The binder, an antibody Fv, covers a patch of helices and adjoining loops on a DUF3168 domain-containing protein from Methanosarcinaceae. The surface is largely polar, with several acidic side chains. All structures and binding outcomes here come from computational prediction, not measurement.

Target: MTSVHGALRNLLLQDSSVADLISDRIYPLRLPLDCQMPAISIHKISNPIDHVTGFATPRYQFSCWSGTYAQVQQLSDAVIECLNRYKGVADGNPIKQIAYLDSHDAIEDGSGIFHIPIDFKIIHMR

Starting binder: VH: DVQLQESGPSLVKPSQTLSLTCSVTGDSVTRRAWSWIRKFPGNRLEYMGFVLSSGKTEYNPSLKSRISITRDTSKNQYYLDLNSVTTEDTATYYCANAGGYYWGQGTLVTVSA VL: DIVLTQSPATLSVTPGNSVSLSCRASQSVRNYVHWYQQKSHESPRLLIKYSSTLQSGIPSRFSGSGSGTDFTLSINSVETEDFGMYFCQQGNQFPYTFGGGTKLEIK

In silico complex, binder last:
């Protein structure tokens, strides 16, 4: 059974609109030096667990990056359409729901690279 | 401007391997996911699969592991190999980016004795 | 595999009139239906993504609607350049699949 992180990565890579923009440029935490754009970085913000039901509800951030605002918006829209309200078994992980929480626009200081961090809550059995 | 062009043989004998090349200009083969799609006589389209910059692939299960999609980053090309062809593989073969924005002109491949 | 059924198979129309083309999925594909136009001796041309998002460079007389299982491509005031084949495609579940097409022809 792959991790929830690995399962989320694979969901994105199997979506033709996401894969068309980033290929497999999905990285944990931060992008590599001189990373080709556009790209996604993923990190887990929190992982609360309900000890009575056994459900975990980790919060993940999917950061979309691009050198143009139009492309970063296109990517963020594709990520939201791919993940929001997903329900199913992803790489052996039964996921009850992926729920969009929030996003906002940002520009990285000094570089002018556009950034849209997107937060999702993943509801799954441990 | 992104442009794709298919090349390869137009005639292949049954049981042989069909091999096609897609040449990409105006974009890097590592920047997007790249796909092969074919159109059979009678206007039926089939999505065959795609390849990512790492070389990881997704293949249509209907092709029963006969399919291989690879790429060469130094030549900015990606490839289709379809093994053990039959006359049912006669089709026009298209390369396209996975999002479907850019397509090659298509190449007709006929499988016959 | 998810089956997409397009109807009608052929649609004859006088230029200037409006038409609607139907695509029905065998199970829910959310809004993951994309529409392509293919004219004789040409490659497919993407018109609509995600059921309703008109692609850059496509005339505004084209529009799309639907979610779940039932989808429609509409052409308001058909022009002579619009005649050809139209295909829907689902991107919800791999393998991605296409409908059988609707031929739009001059009446």
């Amino acid at each position: 059974m792959t991790s929830v992180h690995g399962a989320l990565r694979n969901l994105l890579l199997q979506d033709s609109s996401v894969a068309d923009l980033i290929s497999d440029r999905i990285y944990p935490l931060r992008l590599p030096l001189d990373c080709q754009m556009p790209a996604i970085s993923i990190h887990k913000i929190s992982n609360p667990i309900d000890h009575v039901t056994g459900f975990a509800t980790p919060r993940y951030q999917f950061s979309c990056w691009s050198g143009t605002y139009a492309q970063v918006q296109q990517l963020s829209d594709a990520v939201i359409e791919c993940l929001n309200r997903y329900k199913g078994v992803a790489d052996g992980n039964p996921i009850k729901q992926i729920a969009y929480l929030d996003s906002h626009d940002a520009i990285e200081d000094g570089s002018g690279i556009f950034h849209i961090p997107i937060d999702f809550k993943i509801i799954h059995m441990r | 401007d992104v442009q794709l062009q298919e090349s390869g043989p137009s005639l292949v004998k049954p049981s042989q391997t069909l091999s096609l090349t897609c040449s990409v200009t105006g974009d890097s083969v590592t920047r997007r996911a790249w796909s092969w799609i074919r159109k059979f006589p009678g206007n039926r389209l089939e999505y065959m699969g795609f390849v990512l910059s790492s070389g990881k692939t997704e293949y249509n299960p209907s092709l029963k592991s006969r399919i291989s999609i690879t790429r060469d980053t130094s030549k900015n090309q990606y490839y289709l190999d379809l093994n053990s062809v039959t006359t049912e593989d006669t089709a026009t073969y298209y390369c396209a980016n996975a999002g479907g924005y850019y397509w090659g002109q298509g190449t007709l491949v006929t499988v016959s004795a | 595999d998810i089956v997409l059924t397009q109807s009608p198979a052929t649609l004859s129309v006088t230029p200037g009139n409006s038409v609607s083309l139907s695509c029905r999925a065998s199970q829910s594909v959310r809004n993951y239906v994309h529409w392509y136009q293919q004219k004789s001796h040409e490659s497919p041309r993407l018109l609509i993504k995600y059921s309703s998002t008109l692609q850059s460079g496509i005339p505004s007389r084209f529009s799309g609607s639907g979610s779940g299982t039932d989808f429609t491509l509409s052409i308001n005031s058909v022009e002579t350049e619009d005649f050809g084949m139209y295909f829907c495609q689902q991107g919800n579940q791999f393998p991605y699949t296409f409908g059988g097409g609707t031929k739009l022809e001059i009446k």

H: and L: mark the binder's heavy and light chains, each numbered sequentially; unprefixed residues belong to the target. Each candidate is made from, and compared with, the baseline, the best design so far.

## Candidate 1

Problem: What follows from R to Q at position H:32, F to Y at H:50 and Y to K at L:96?

Solution: Predicted affinity decreases. Neither the start nor this candidate docks reliably, so contacts cannot explain why. The start remains the baseline.

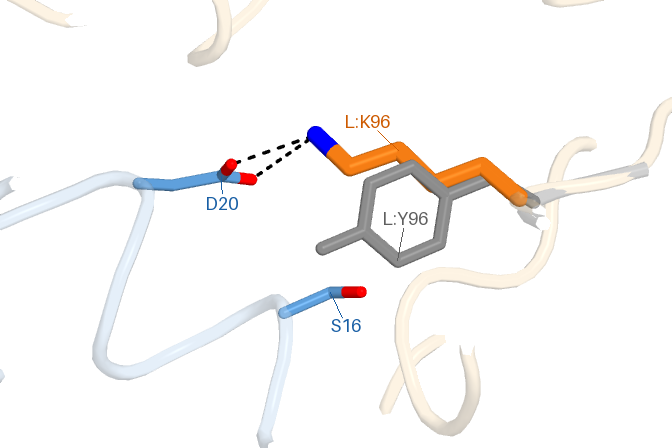
Y to K at L:96 near S16 and D20, with the old binder overlaid on the new pose (old side chain gray, new orange, target blue). Only one of the repeated predictions is pictured each time, with dashes for its possible hydrogen bonds; some don't hold up in repeat predictions, and the text doesn't count them.

## Candidate 2

Problem: What does S to D at position H:54, in CDR-H2, do?

Solution: Predicted affinity is lower, and the mutation is dropped. It adds negative charge, but the pose stays too uncertain to supply a reason.

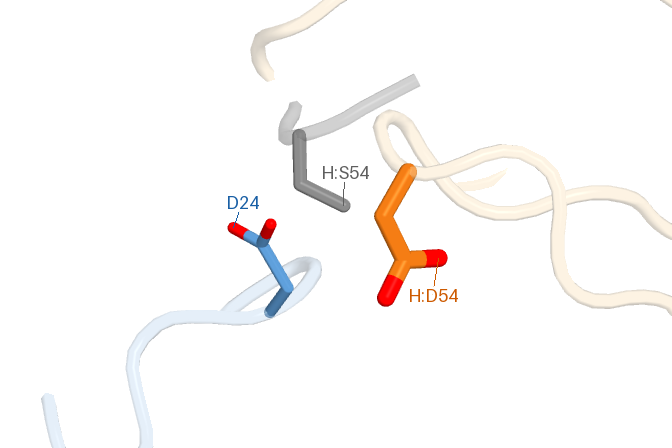
S to D at H:54, with D24.

## Candidate 3

Problem: How do L to F at position H:52, A to G at H:98 and G to S at H:99 fare together?

Solution: Predicted affinity increases greatly, making this the baseline. A well-defined pose emerges, with H:F52 resting against L13, S23 and D24. In CDR-H3, the backbones of H:G98 and H:S99 hydrogen-bond to D20, as does the serine side chain. Small residues plausibly let the loop gather around this carboxylate, though no single mutation can take the credit.

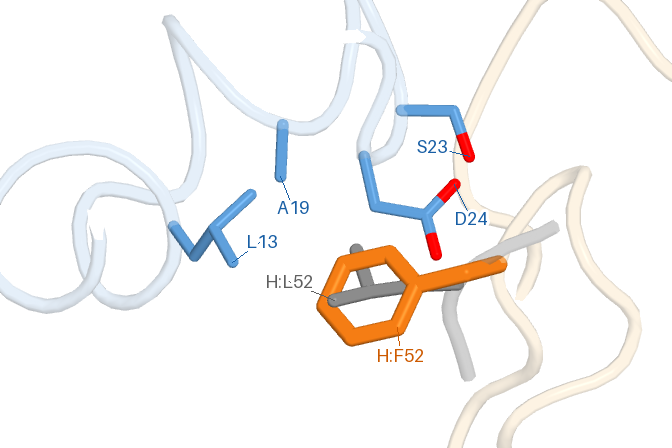
L to F at H:52, with L13, A19, S23 and D24.

## Candidate 4

Problem: What happens with A to Y at position H:33, S to P at H:99 and Y to F at L:32?

Solution: Predicted affinity is much lower, so the baseline stands. The pose shifts. H:Y33 bonds to D20 but loses alanine's backbone bond with A19. H:P99, lacking both a hydroxyl and a backbone NH, only grazes D20. L:F32 trades a bond to D15 for packing against S17. New contacts elsewhere, including a salt bridge from L:R30 to D15, apparently do not compensate.

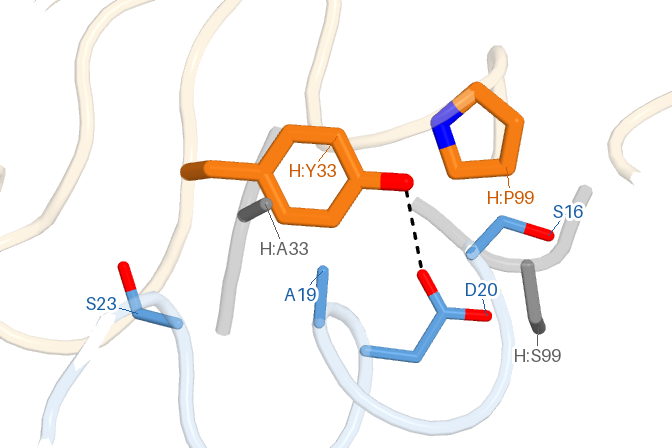
A to Y at H:33 and S to P at H:99, with S16, A19, D20 and S23.

## Candidate 5

Problem: What is the effect of Y to F at position L:50, in CDR-L2?

Solution: Predicted affinity decreases, and tyrosine stays. The ring still lies against S17, but the hydrogen bonds to D15 and S17 disappear. Those polar partners probably need the hydroxyl, since new light-chain bonds to E81 and C82 do not offset the loss.

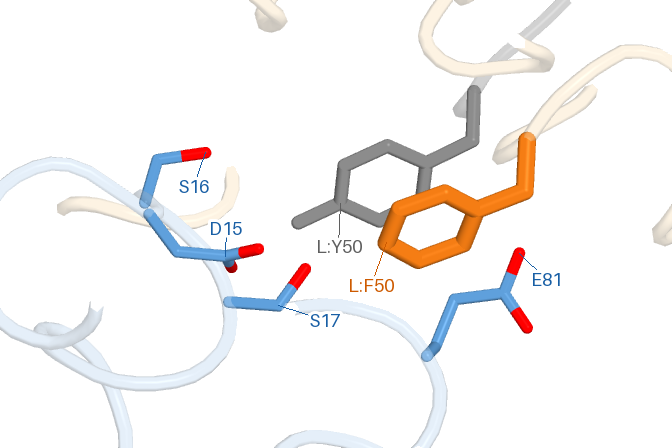
Y to F at L:50, with D15, S16, S17 and E81.

## Candidate 6

Problem: What comes of S to L at position H:99?

Solution: Predicted affinity decreases sharply; the baseline is unchanged. Serine holds D20 through both backbone and side chain, whereas leucine yields no dependable pose. Like proline, it has no hydroxyl to offer, suggesting that this spot needs a small hydrogen-bond donor.

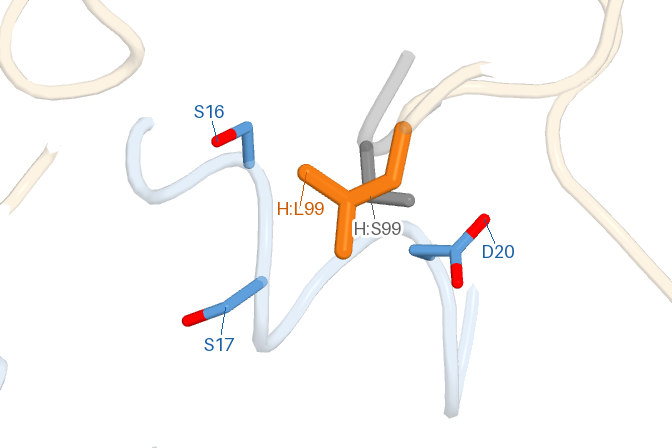
S to L at H:99, with S16, S17 and D20.

## Candidate 7

Problem: What do A to F at position H:33, F to N at H:52 and G to P at H:98 do together?

Solution: Predicted affinity is far lower, and all three are discarded. The pose becomes uncertain. Added bulk may crowd A19, asparagine offers L13 less nonpolar surface, and proline cannot donate glycine's backbone bond to D20. Any of these could be responsible.

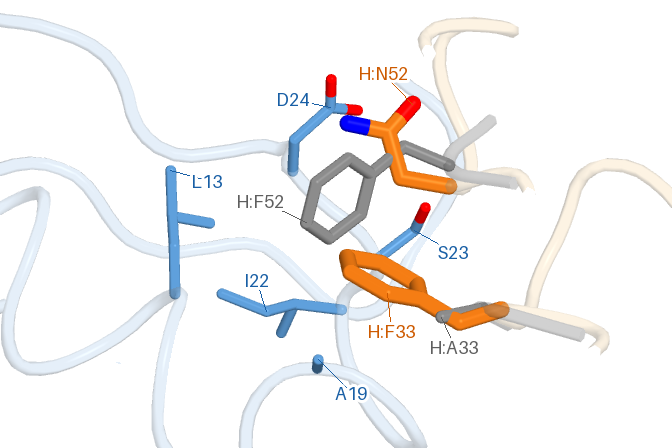
A to F at H:33 and F to N at H:52, overlaid on the earlier pose, with L13, A19, I22, S23 and D24.

## Candidate 8

Problem: How does F to V at position H:52 fare?

Solution: There is a large decrease in predicted affinity, so phenylalanine stays. No convincing pose remains. Valine is hydrophobic too, but may be too short to span L13, S23 and D24.

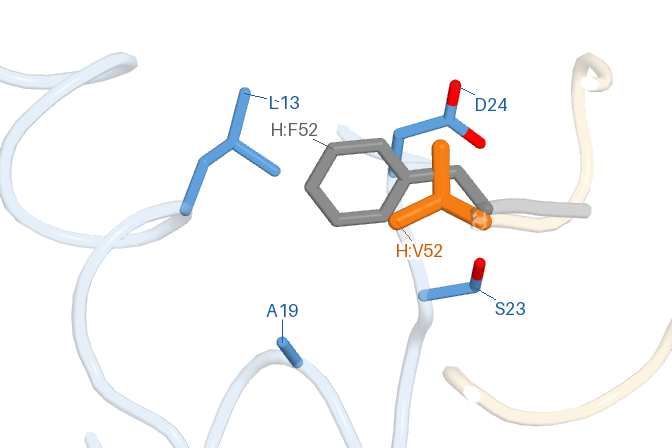
F to V at H:52, with L13, A19, S23 and D24.

## Candidate 9

Problem: And F to W at position H:52?

Solution: Predicted affinity is again much lower, leaving the baseline in place. Docking is unreliable, perhaps because the double ring overfills the space beside L13. Together with valine, this suggests a limited size range.

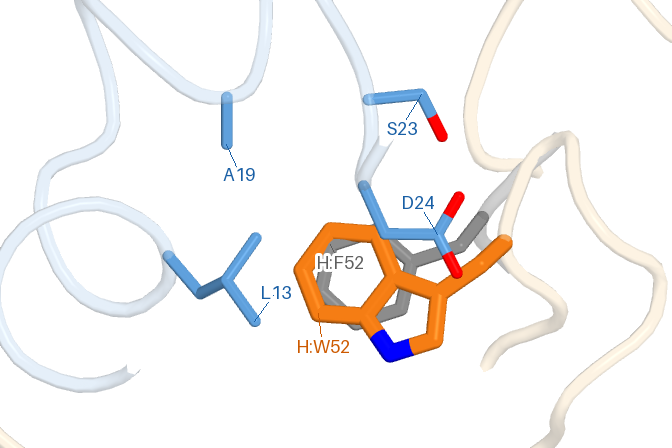
F to W at H:52, with L13, A19, S23 and D24.

## Candidate 10

Problem: What does Y to L at position L:32, in CDR-L1, change?

Solution: Predicted affinity increases, and this becomes the baseline. Leucine gives up tyrosine's bond to D15 and lies against E81. Meanwhile, L:R30 gains bonds to the backbone of C82 and N84, and L:N31 to E81, while the heavy chain loses bonds to D24 and Q36. The smaller side chain may let its neighbours settle closer to the target.

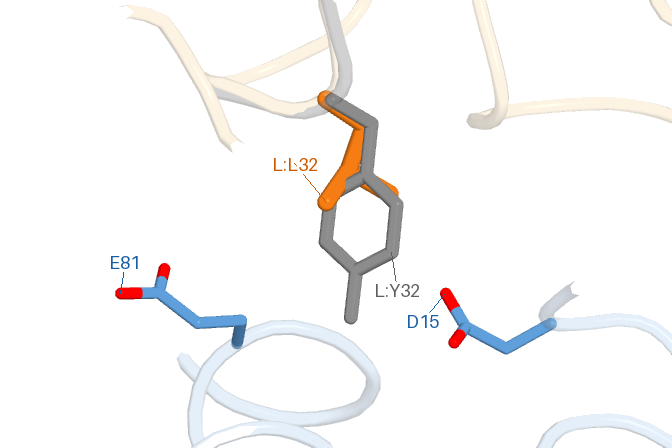
Y to L at L:32, with D15 and E81, and the old binder overlaid on the new pose.

## Candidate 11

Problem: What results from V to I at position H:29, E to L at H:58 and Y to F at L:96?

Solution: Predicted affinity is higher, so all three join the baseline. H:29 makes no lasting target contact either way. H:L58 packs against Q14, which glutamate only brushed. L:F96 loses tyrosine's bonds to the backbone of Q14 and S16 but packs against both residues. Nonpolar cover near Q14 may help, although the mutations are not tested separately.

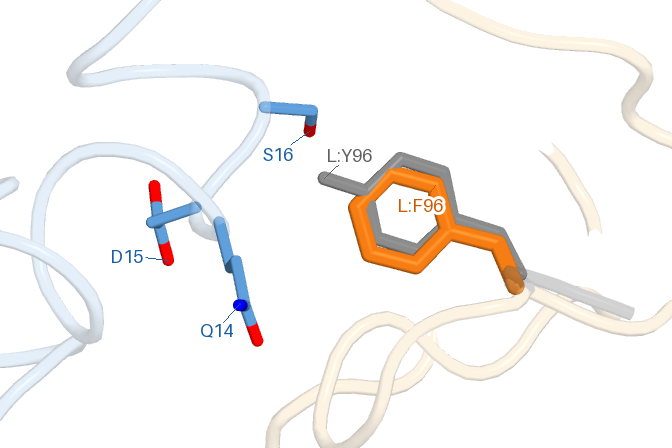
Y to F at L:96, with Q14, D15 and S16.

## Candidate 12

Problem: What about T to Y at position H:30, R to N at L:30 and F to Y at L:94?

Solution: Predicted affinity decreases steeply, and the baseline holds. The candidate has no trustworthy pose. In the baseline, H:T30 bonds to R25 and Q36, L:R30 reaches C82 and N84, and L:F94 merely skims Q14. Asparagine may lack arginine's reach, but the cause is unresolved.

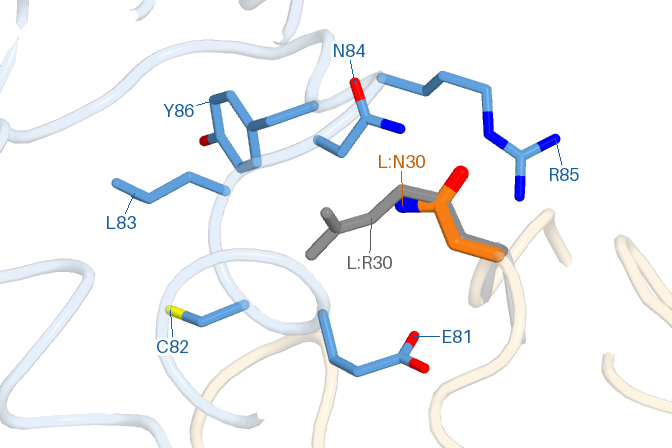
R to N at L:30, overlaid on the earlier pose, with target residues E81 through Y86.

## Candidate 13

Problem: What does F to L at position H:52, restoring the starting residue, do?

Solution: Predicted affinity is about the same, and the baseline keeps phenylalanine. Leucine also packs against L13, S23 and D24, so a medium-sized hydrophobe seems sufficient. This hints that candidate 3 owes its gain more to the CDR-H3 pair, though the surrounding sequence now differs.

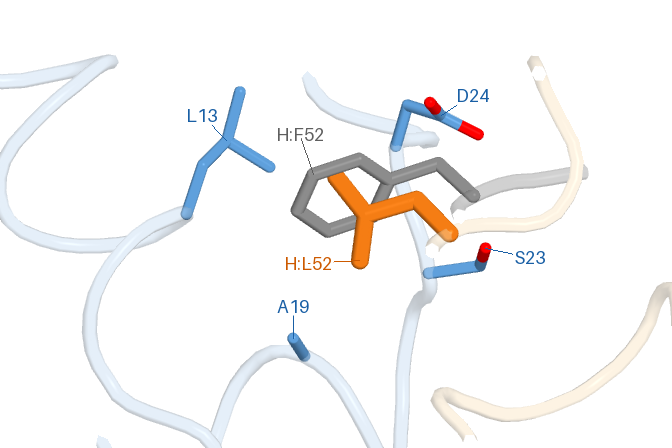
F to L at H:52, with L13, A19, S23 and D24.

## Candidate 14

Problem: How do F to D at position H:50, S to P at H:54 and N to I at L:31 fare?

Solution: Predicted affinity is far lower, and none is kept. The pose is no longer well defined. Aspartate puts charge where H:F50 packs against S16, while proline and isoleucine cannot repeat the side-chain bonds to D24 and E81. Each may contribute.

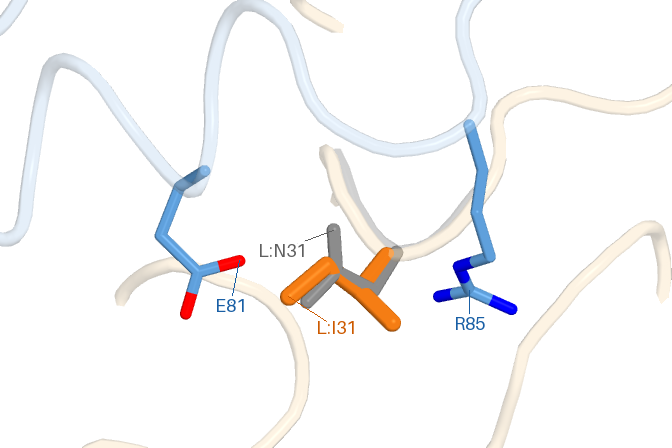
N to I at L:31, overlaid on the earlier pose, with E81 and R85.

## Candidate 15

Problem: What follows from N to S at position H:97, R to L at L:30 and F to T at L:96?

Solution: Predicted affinity decreases greatly, so the baseline stays. No reliable pose is found. Serine may fall short of asparagine's bond to D20, leucine cannot make arginine's bonds to C82 and N84, and threonine offers Q14 and S16 less surface. Their shares of the loss are unknown.

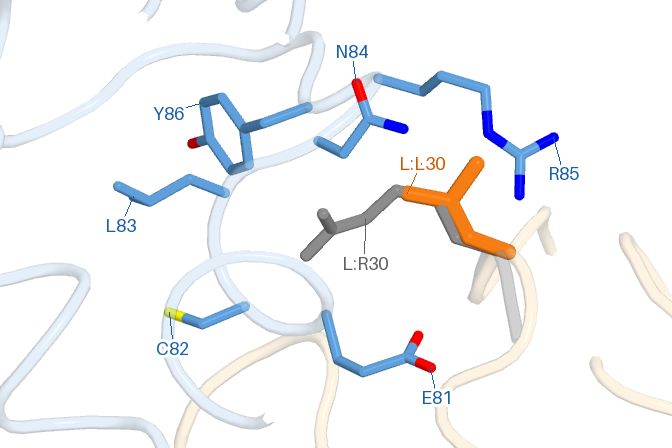
R to L at L:30, overlaid on the earlier pose, with target residues E81 through Y86.

## What this target wants

The best design is candidate 11, which includes the mutations of candidates 3 and 10. Its predicted affinity is far higher than the start's.

Final binder: VH: DVQLQESGPSLVKPSQTLSLTCSVTGDSITRRAWSWIRKFPGNRLEYMGFVFSSGKTLYNPSLKSRISITRDTSKNQYYLDLNSVTTEDTATYYCANGSGYYWGQGTLVTVSA VL: DIVLTQSPATLSVTPGNSVSLSCRASQSVRNLVHWYQQKSHESPRLLIKYSSTLQSGIPSRFSGSGSGTDFTLSINSVETEDFGMYFCQQGNQFPFTFGGGTKLEIK

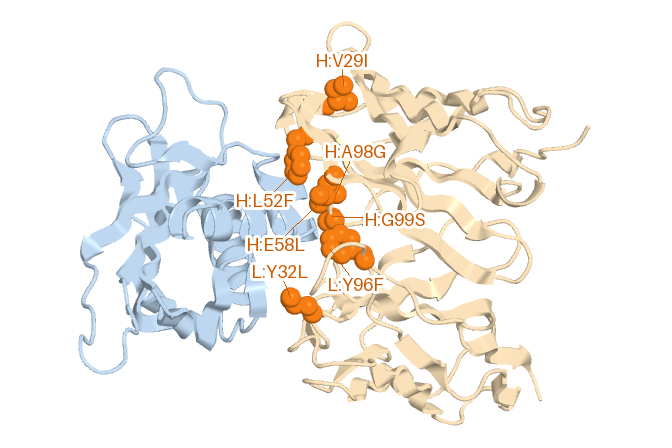
The final complex, target pale blue and binder pale orange, with side chains that differ from the start as orange spheres.

The predictions favor surrounding D20 with donors: a salt bridge from H:R32 and hydrogen bonds from H:N97, H:S99 and the H:G98 backbone. Nearby, small H:A33 fits against A19.

They also favor polar partners for the other acids: H:S53 and H:S54 for D24, the L:Y50 hydroxyl for D15 and S17, and L:N31 for E81. Long L:R30 reaches the backbone of C82 and N84, with leucine preferred over tyrosine at L:32. Hydrophobic packing comes from phenylalanine or leucine at H:52, and from H:F50, H:L58 and L:F96 around Q14 and S16.

The clearest changes to avoid, each lowering predicted affinity on its own, are leucine at H:99, valine or tryptophan at H:52, and phenylalanine at L:50. Aspartate at H:54 does so too, but only an uncertain pose supports it. Prolines at H:54, H:98 or H:99, large rings at H:33 and shorter residues at L:30 are suspect, though tested only in combinations.